A single arginine, the only positively charged side chain at this site, sits on a strand among largely hydrophobic neighbors. The target is a DUF1330 domain-containing protein from Actinomycetota, possibly one domain of a longer chain, and the binder is a nanobody (VHH).

Target sequence: MATLVVLSTPRVGEEEALQTYVQQVMPLLVGAGGTVVKRVGITDVVAGSPGPGFVFVMDFEKVTTIQDVFRSPAYAALIPVRDRGFERMEILITEDLPSTGG

Starting binder sequence: QVQLVESGGGLVQAGGSLRLSCAASGAVFSISRFTWFRQAPGKEREFVAAVNWKSGTTTYLPSVKGRFTISRDNAKNTVYLQMSSLKPEDTAVYYCGGFEFSRGDPWDFDVYWGQGTQVTVSS

A model of the two together, with the target as the first chain:
């Protein structure tokens, strides 16, 4: 089980590019078998510097599944509109940590 | 709520052409983006092409650009994938997906899937 975590800060005034990126990247992620776990807005930052915006969480079968999407030519074609629509984007590929006991 | 049915798959020789159809029924006008995906045996599903319902804007997987054309017929609530210059590596089950995106929340969406149609390209 692998988890995609995205922290994003929209760029003010670029709402069309933002919507274009999201509407084009979601089919790639869903098409690869991703399932949305959570969508949340950041209200407060207690510590650290993630920036204002959103946290988006998606589960996949394997880490390599997520890696293949972001290394794909289809995703590479979206990078210009991503960078236009978002001031910051952190894209994290994670896997389950081993259970230490219940 | 929305049902999608693919058709038009079959067996074709390399270099040949096929036209896939994705017929939509139900609350079809809630769908903002139609997408074709494909999945070959033992491989992960991959994006092929998409069309935005209102603007008509299209996007293609680079390896199919120039060979495949996605289009729509608003009167029939049908999306097409015209495939030409087919290669054996295009062999897959092709799926139609309909995406309903929220205008108020950029990350909010629903997706509807068809059952798939088999395309086999022989060498």
């Amino acid at each position: 089980m692998a988890t995609l975590v995205v922290l994003s800060t929209p760029r003010v005034g670029e709402e069309e590019a933002l919507q274009t990126y999201v509407q084009q990247v979601m089919p790639l992620l869903v098409g690869a078998g991703g399932t949305v776990v959570k969508r949340v807005g950041i209200t407060d930052v207690v510590a650290g510097s993630p920036g204002p915006g959103f946290v988006f969480v998606m589960d996949f079968e394997k880490v390599t599944t997520i890696q293949d999407v972001f290394r794909s030519p289809a995703y590479a074609a979206l990078i210009p509109v991503r960078d236009r629509g978002f001031e910051r984007m952190e894209i994290l590929i994670t896997e389950d940590l081993p259970s230490t006991g219940g | 709520q929305v049902q999608l049915v693919e058709s038009g798959g079959g067996l074709v020789q390399a270099g040949g052409s096929l036209r896939l159809s994705c017929a939509a029924s139900g609350a079809v006008f809630s769908i903002s983006r139609f997408t074709w995906f494909r999945q070959a045996p033992g491989k992960e599903r991959e994006f092929v092409a998409a069309v935005n319902w209102k603007s008509g804007t299209t996007t293609y997987l680079p390896s199919v650009k120039g060979r495949f054309t996605i289009s729509r017929d608003n009167a029939k609530n049908t999306v097409y994938l015209q495939m030409s210059s087919l290669k054996p590596e295009d062999t897959a089950v092709y799926y139609c997906g309909g995406f309903e995106f929220s205008r108020g929340d950029p990350w909010d969406f629903d997706v509807y899937w068809g059952q798939g149609t088999q395309v086999t390209v022989s060498s």

Residues are numbered sequentially along each chain, not by an antibody scheme. Every structure and outcome here is a model's prediction, plausible but untested by experiment. Each mutant is made from, and compared with, the best design so far, called the incumbent.

## Mutant 1: F99Y/F109R

Relative to the starting design, F99Y/F109R weakens the predicted association with the target. Both positions lie in the binder's CDR3, where one phenylalanine gains a hydroxyl and the other gives way to a charged chain. Neither design can be placed reliably on the target, so contacts cannot explain the difference. The starting design remains the incumbent.

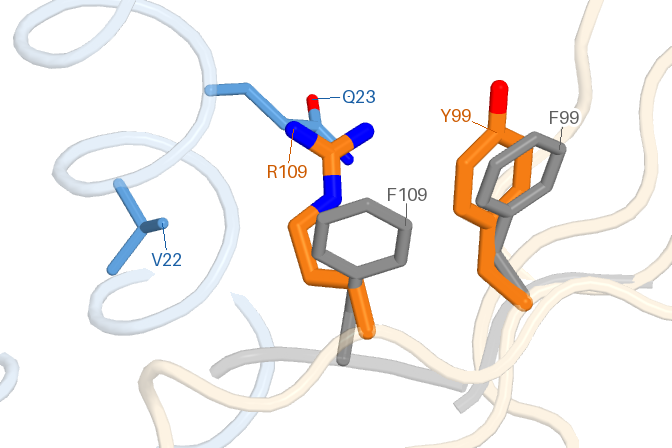
F99Y/F109R near target Val22 and Gln23, with the old binder laid onto the new pose, old side chains in gray, new ones in orange and target residues in blue. These views use one predicted model apiece and draw its polar contacts as dashes; a bond that most other predictions lack is treated as absent in the text.

## Mutant 2: F101Q

Modelled engagement of the target wanes with F101Q. Another aromatic ring in CDR3 is replaced, this time by a flexible polar amide. The loss of hydrophobic surface may matter, but the binding mode is uncertain both before and after. Binder Phe101 stays.

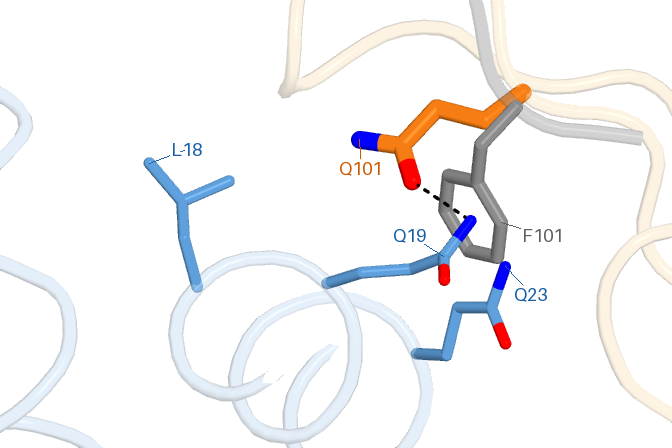
F101Q near target Leu18, Gln19 and Gln23, with the old binder laid onto the new pose.

## Mutant 3: S30R

The S30R mutant is predicted to bind more strongly than the incumbent. A small CDR1 serine becomes a long, positively charged arginine, and the complex now settles into a defined arrangement. Binder Arg30 itself makes no consistent contact with the target, so the interface does not explain the gain. An indirect effect on loop shape or overall charge is possible. S30R is carried forward.

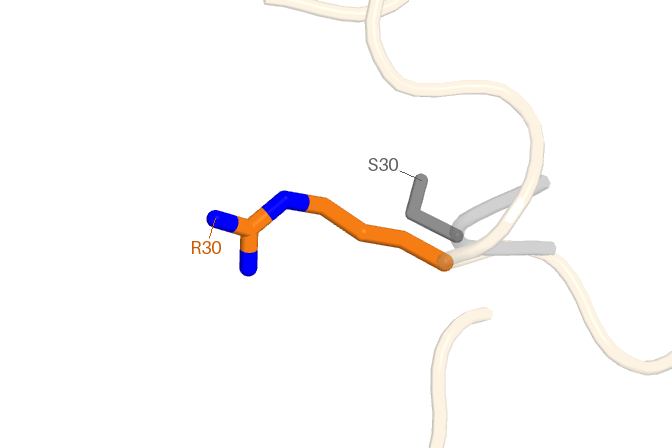
S30R, with no target residue close enough to be drawn.

## Mutant 4: N52L/D108E

With N52L/D108E in the binder, predicted affinity falls sharply. In the incumbent, Asn52 of CDR2 has no lasting contact, while Asp108 of CDR3 lies against target Arg39 and forms a salt bridge with it. The mutant makes the first position hydrophobic and lengthens the acid at the second, and it has no dependable pose. The loss cannot be assigned to either mutation alone, and the pair is dropped.

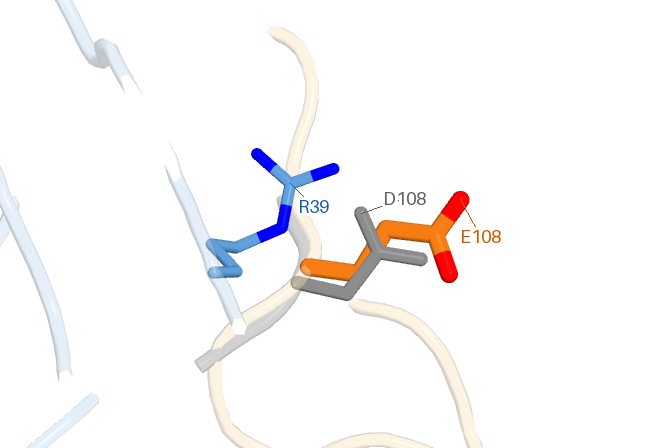
D108E beside target Arg39.

## Mutant 5: W107F

The computed effect of W107F on binding is strongly unfavorable. Binder Trp107, in CDR3, nestles among target Val22 and Met26 from a helix, Phe54, Phe56 and Met89 from the strands, and Phe86 from a loop. With phenylalanine there, the model can no longer place the binder with confidence. A single ring probably cannot fill a hydrophobic pocket that accommodates the larger indole. Because this mutation comes alone, it is direct evidence for keeping the tryptophan.

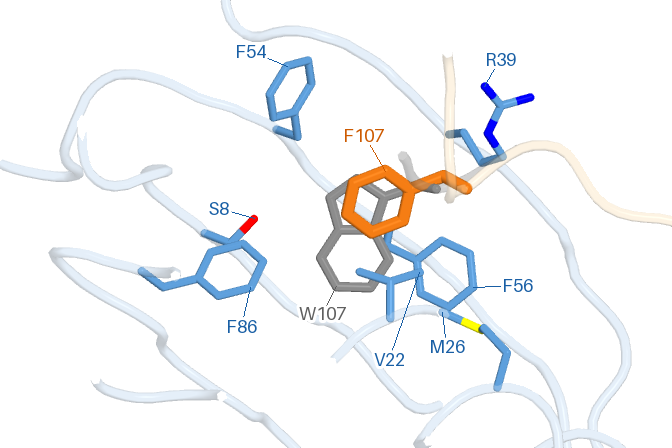
W107F among target Ser8, Val22, Met26, Arg39, Phe54, Phe56 and Phe86.

## Mutant 6: F101S/F109L

Compared with the incumbent, F101S/F109L greatly weakens the modelled association. Binder Phe101 rests against target Gln23 and Met26, and binder Phe109 covers target Met26, Val30 and Val36. The two CDR3 rings thus share the methionine, whose flexible, nonpolar side chain is a good partner for aromatic faces. Serine and leucine offer much less surface, which may be why the docking becomes uncertain, though their shares of the loss cannot be separated. Both phenylalanines stay.

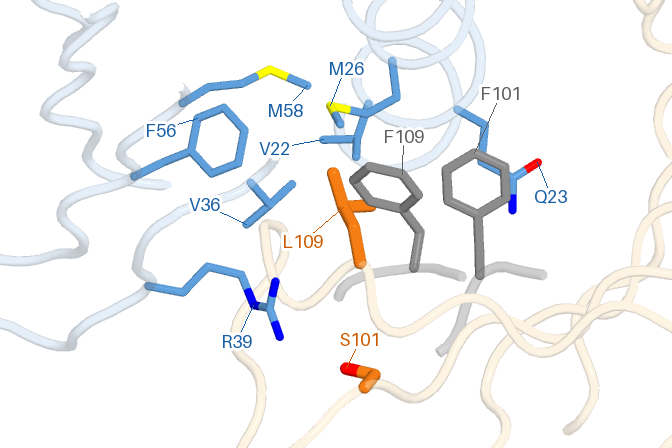
F101S/F109L near target Val22, Gln23, Met26, Val36 and Phe56.

## Mutant 7: R33T/N52L

Predicted engagement of the target intensifies with R33T/N52L. In CDR1, binder Thr33 keeps the hydrogen bond that Arg33 made to the backbone of target Gln23. In CDR2, Leu52 meets target Thr20, Gln23 and Gln24, where the asparagine had no regular partner. Binder Phe101 also extends its contact to target Val22.

Leucine can lie along the nonpolar portions of these polar side chains, and the compact threonine may allow a closer approach to the helix. N52L was also part of Mutant 4, so its value seems to depend on what accompanies it, and neither mutation earns the credit alone. Both enter the incumbent.

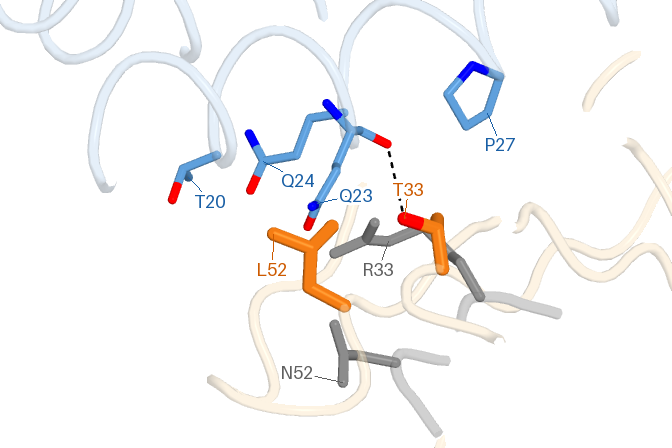
R33T/N52L beside target Thr20, Gln23, Gln24 and Pro27.

## Mutant 8: T59G/F109M

Binding of the T59G/F109M mutant is expected to be far weaker than the incumbent's. Binder Thr59, in CDR2, only grazes target Ala74, whereas Phe109 lies across target Met26, Val30 and Val36. The mutant adopts no reliable binding mode. Methionine is hydrophobic but lacks the ring's flat, rigid face, and glycine may loosen the backbone around CDR2. Either could contribute, and neither is kept.

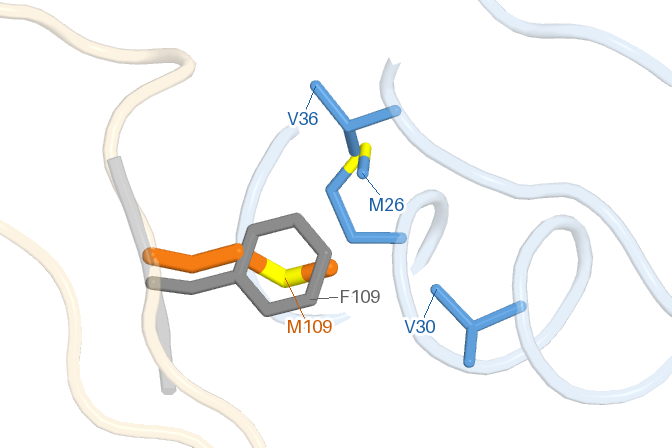
F109M near target Met26, Val30 and Val36.

## Mutant 9: D110K

When D110K goes into the binder, computed affinity rises. The mutation reverses a charge in CDR3, yet neither the aspartate nor the lysine holds a contact with the target. The visible change is elsewhere, as binder framework residue Phe37 gains contact with target Val30. This suggests a small adjustment of the loop or of the binder's seating, without establishing a cause. Like S30R, it adds positive charge at a position with no direct partner, and it is carried forward.

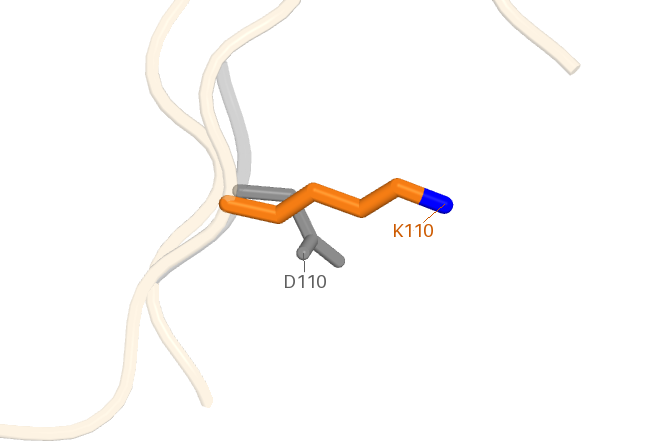
D110K, with no target residue near enough to appear.

## Mutant 10: W107F

On the current incumbent, the predicted effect of W107F is unfavorable. This time the complex keeps a defined pose, which shows what the smaller ring gives up. Binder Phe107 still touches target Met26, Arg39, Phe54, Phe56 and Phe86, but it loses the tryptophan's contacts with Val22 and Met89. The penalty is milder than in Mutant 5, perhaps because the rest of the interface now offers more support. Both results fit an underfilled pocket, and Trp107 stays.

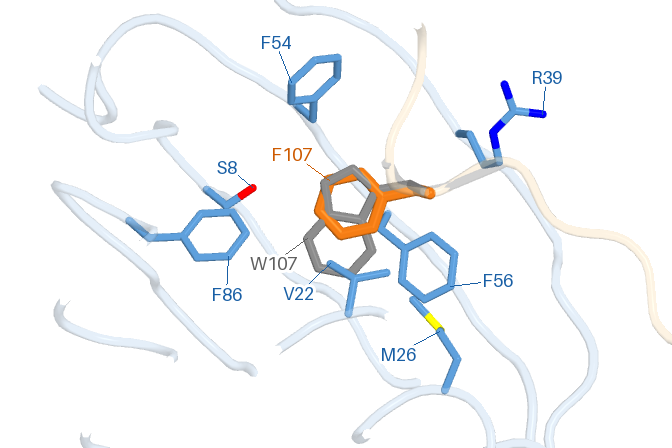
W107F surrounded by target Ser8, Val22, Met26, Arg39, Phe54, Phe56 and Phe86.

## Mutant 11: F99N/D105G

Relative to the incumbent, F99N/D105G severely weakens the predicted association. Binder Phe99 lies over target Met26, Pro27 and Val30, a nonpolar stretch of helix, and binder Asp105 forms a salt bridge with target Arg39. Asparagine is a poor chemical match for that stretch, and glycine has no charge to offer. With both kinds of interaction disturbed in CDR3, the binder's position becomes uncertain, and the more costly change cannot be identified. The incumbent stands.

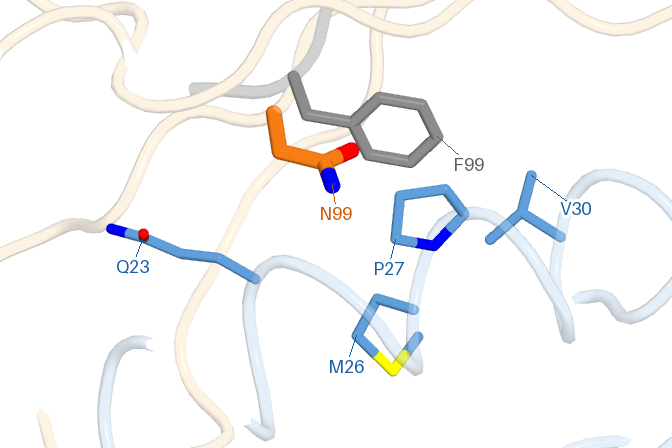
F99N near target Gln23, Met26, Pro27 and Val30.

## Mutant 12: F101Y/D105Y

Modelled engagement drops steeply with F101Y/D105Y. Binder Tyr101 keeps the phenylalanine's contacts with target Val22, Gln23 and Met26. Binder Tyr105 finds target Phe54 but gives up the salt bridge to Arg39, and binder Trp107 also loses touch with that arginine.

The contacts point to the missing acid as the likelier cause, although a cost from the hydroxyl at position 101 cannot be excluded. Even beside a hydrophobic pocket, a new aromatic contact need not make up for a lost ion pair. The mutant is set aside.

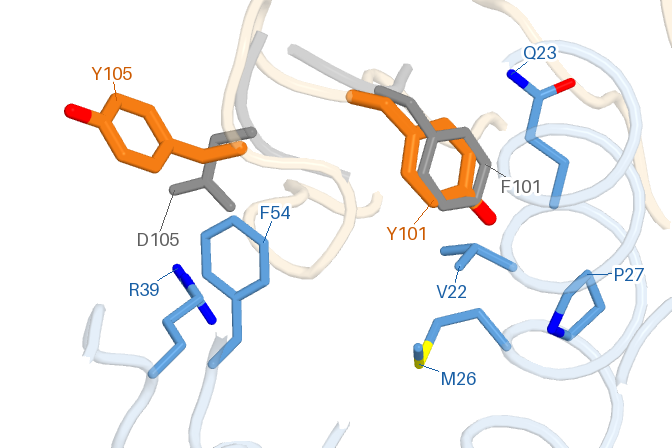
F101Y/D105Y beside target Val22, Gln23, Met26, Pro27, Arg39 and Phe54.

## Mutant 13: T35I

The T35I mutant is predicted to bind more weakly than the incumbent. At this position at the end of CDR1, threonine and isoleucine both touch target Pro27. The differences appear in the binder's framework, where Phe37 loses target Val30 and Gly31 while Arg45 picks up target Gly33. The bulkier isoleucine may nudge the binder away from its close fit against the helix. Binder Thr35 is retained.

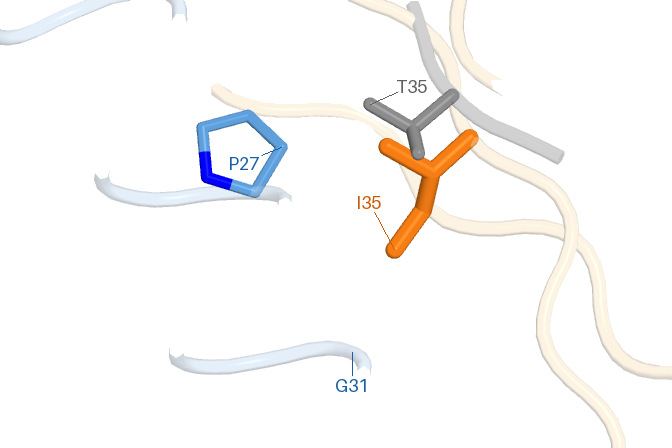
T35I next to target Pro27 and Gly31.

## Mutant 14: F99N/F101W

With F99N/F101W, expected affinity falls a long way. In the incumbent, binder Phe99 and Phe101 together cover the target helix at Val22, Gln23, Met26, Pro27 and Val30. The mutant makes one side chain small and polar and enlarges the other, and no convincing pose results. F99N has now appeared in two heavy losses, which casts suspicion on it, but it has a companion mutation each time. Neither change is kept.

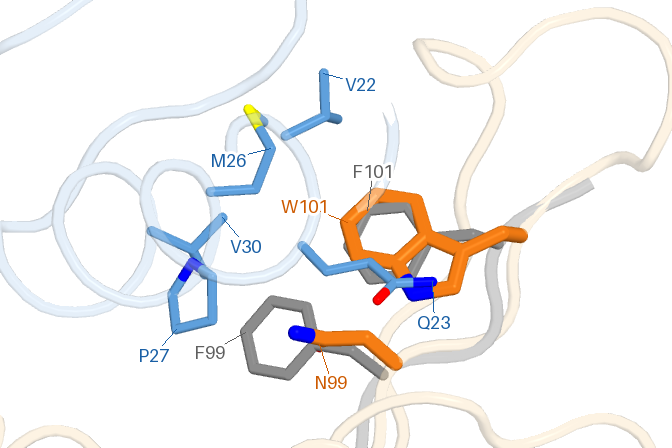
F99N/F101W near target Val22, Gln23, Met26, Pro27 and Val30.

## Mutant 15: P106K

The modelled effect of P106K on binding is very unfavorable. Binder Pro106 sits against target Leu18 and Phe54, and in CDR3 it falls between the salt-bridging Asp105 and the pocket-filling Trp107. With lysine, the model fails to settle on a placement. Proline probably serves both as a compact nonpolar contact and as a restraint on the loop, and a flexible, charged residue does neither job well. The proline stays.

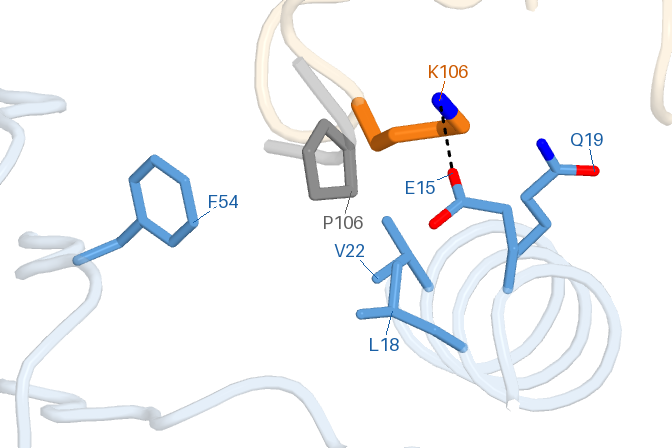
P106K near target Glu15, Leu18, Gln19, Val22 and Phe54.

## Mutant 16: T33W

Against the incumbent, T33W greatly weakens the computed association. Binder Thr33 is close enough to the target helix to hydrogen-bond with the backbone of Gln23, and the tryptophan mutant has no well-defined docking. Arginine made the same bond earlier, so length alone is unlikely to be the problem. A broad, rigid indole may simply not fit where a small or flexible side chain can. Thr33 remains.

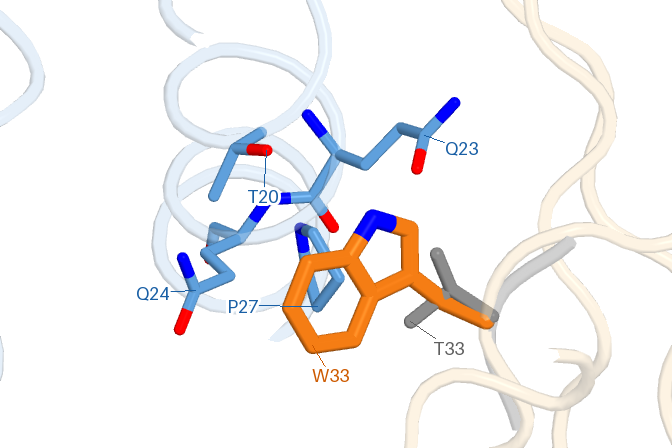
T33W near target Thr20, Gln23, Gln24 and Pro27, with the mutant laid onto the earlier design's pose.

## Mutant 17: D108E/V111L

Predicted engagement of the target strengthens with D108E/V111L. Binder Glu108 preserves the aspartate's close contact and salt bridge with target Arg39. Also in CDR3, Leu111 just brushes target Val30, where the valine had no stable contact. Binder Leu52 registers a gain at target Gln23, while Trp107 loses its contact with target Arg39.

These shifts are modest and do not show which mutation supplies the improvement. D108E was part of the heavy loss in Mutant 4, so the longer acid is evidently acceptable in some backgrounds without being a proven gain by itself. Both mutations are kept.

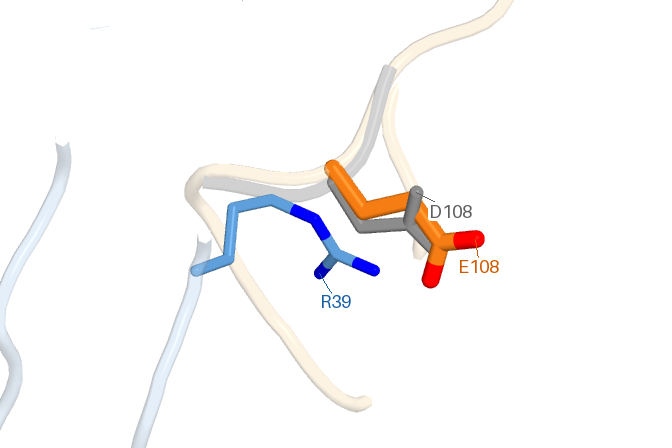
D108E next to target Arg39.

## The resulting design

Mutant 17 is the best design overall, carrying S30R/R33T/N52L/D108E/D110K/V111L. It is predicted to bind far better than the starting design, and its interface is modelled with confidence.

Final binder sequence: QVQLVESGGGLVQAGGSLRLSCAASGAVFRISTFTWFRQAPGKEREFVAAVLWKSGTTTYLPSVKGRFTISRDNAKNTVYLQMSSLKPEDTAVYYCGGFEFSRGDPWEFKLYWGQGTQVTVSS

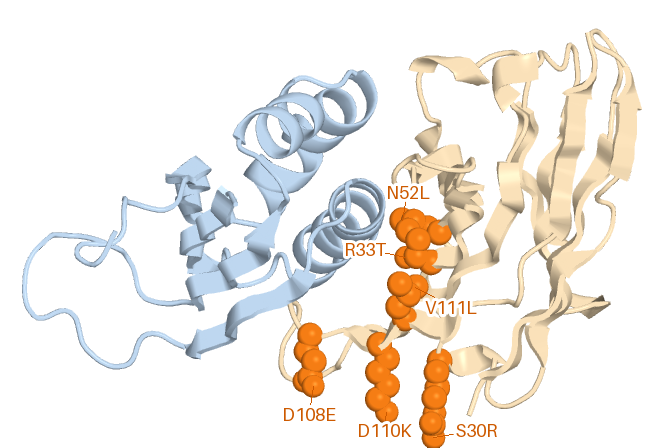
The whole final complex, with the target in pale blue, the binder in pale orange and side chains that differ from the start as orange spheres.

## What this target wants from a binder

The predictions favor a CDR3 that fills the hydrophobic pocket and pairs with the arginine beside it. Binder position 107 wants tryptophan, which in the final model reaches target Val6, Val22, Met26, Phe54, Phe56, Phe86 and Met89. Proline at 106 supports it against target Leu18 and Phe54. Acids at binder positions 105 and 108 form salt bridges with target Arg39, and either aspartate or glutamate can do so at 108.

Phenylalanines at binder positions 99, 101 and 109 gather around target Met26 and cover the surface from Val22 to Val30, along with Val36. Every mutant that replaces one is predicted to bind more weakly, although most of that evidence comes from paired mutations.

Around this core, the models favor compact threonines at binder positions 33 and 35, with Thr33 bonding to the backbone of target Gln23, and leucine at 52 against target Gln23 and Gln24. The binder's framework also takes part: Phe37 meets target Val30 and Gly31, Phe47 meets Pro27 and Leu28, and Arg45 hydrogen-bonds to the backbone of Val30. Binder Thr59 and Pro62 add contacts with target Ala74 and Pro73, respectively. Positive residues at binder positions 30 and 110 are favored for reasons the contacts leave unexplained. Binder Glu44 lies near the like-charged target Glu61, a possible liability that no mutant tests.

The predictions argue against shrinking Trp107, putting lysine in place of Pro106, adding rigid or branched bulk at 33 or 35, and pairs of mutations that remove the acid at 105 or thin the aromatic cover over the target helix.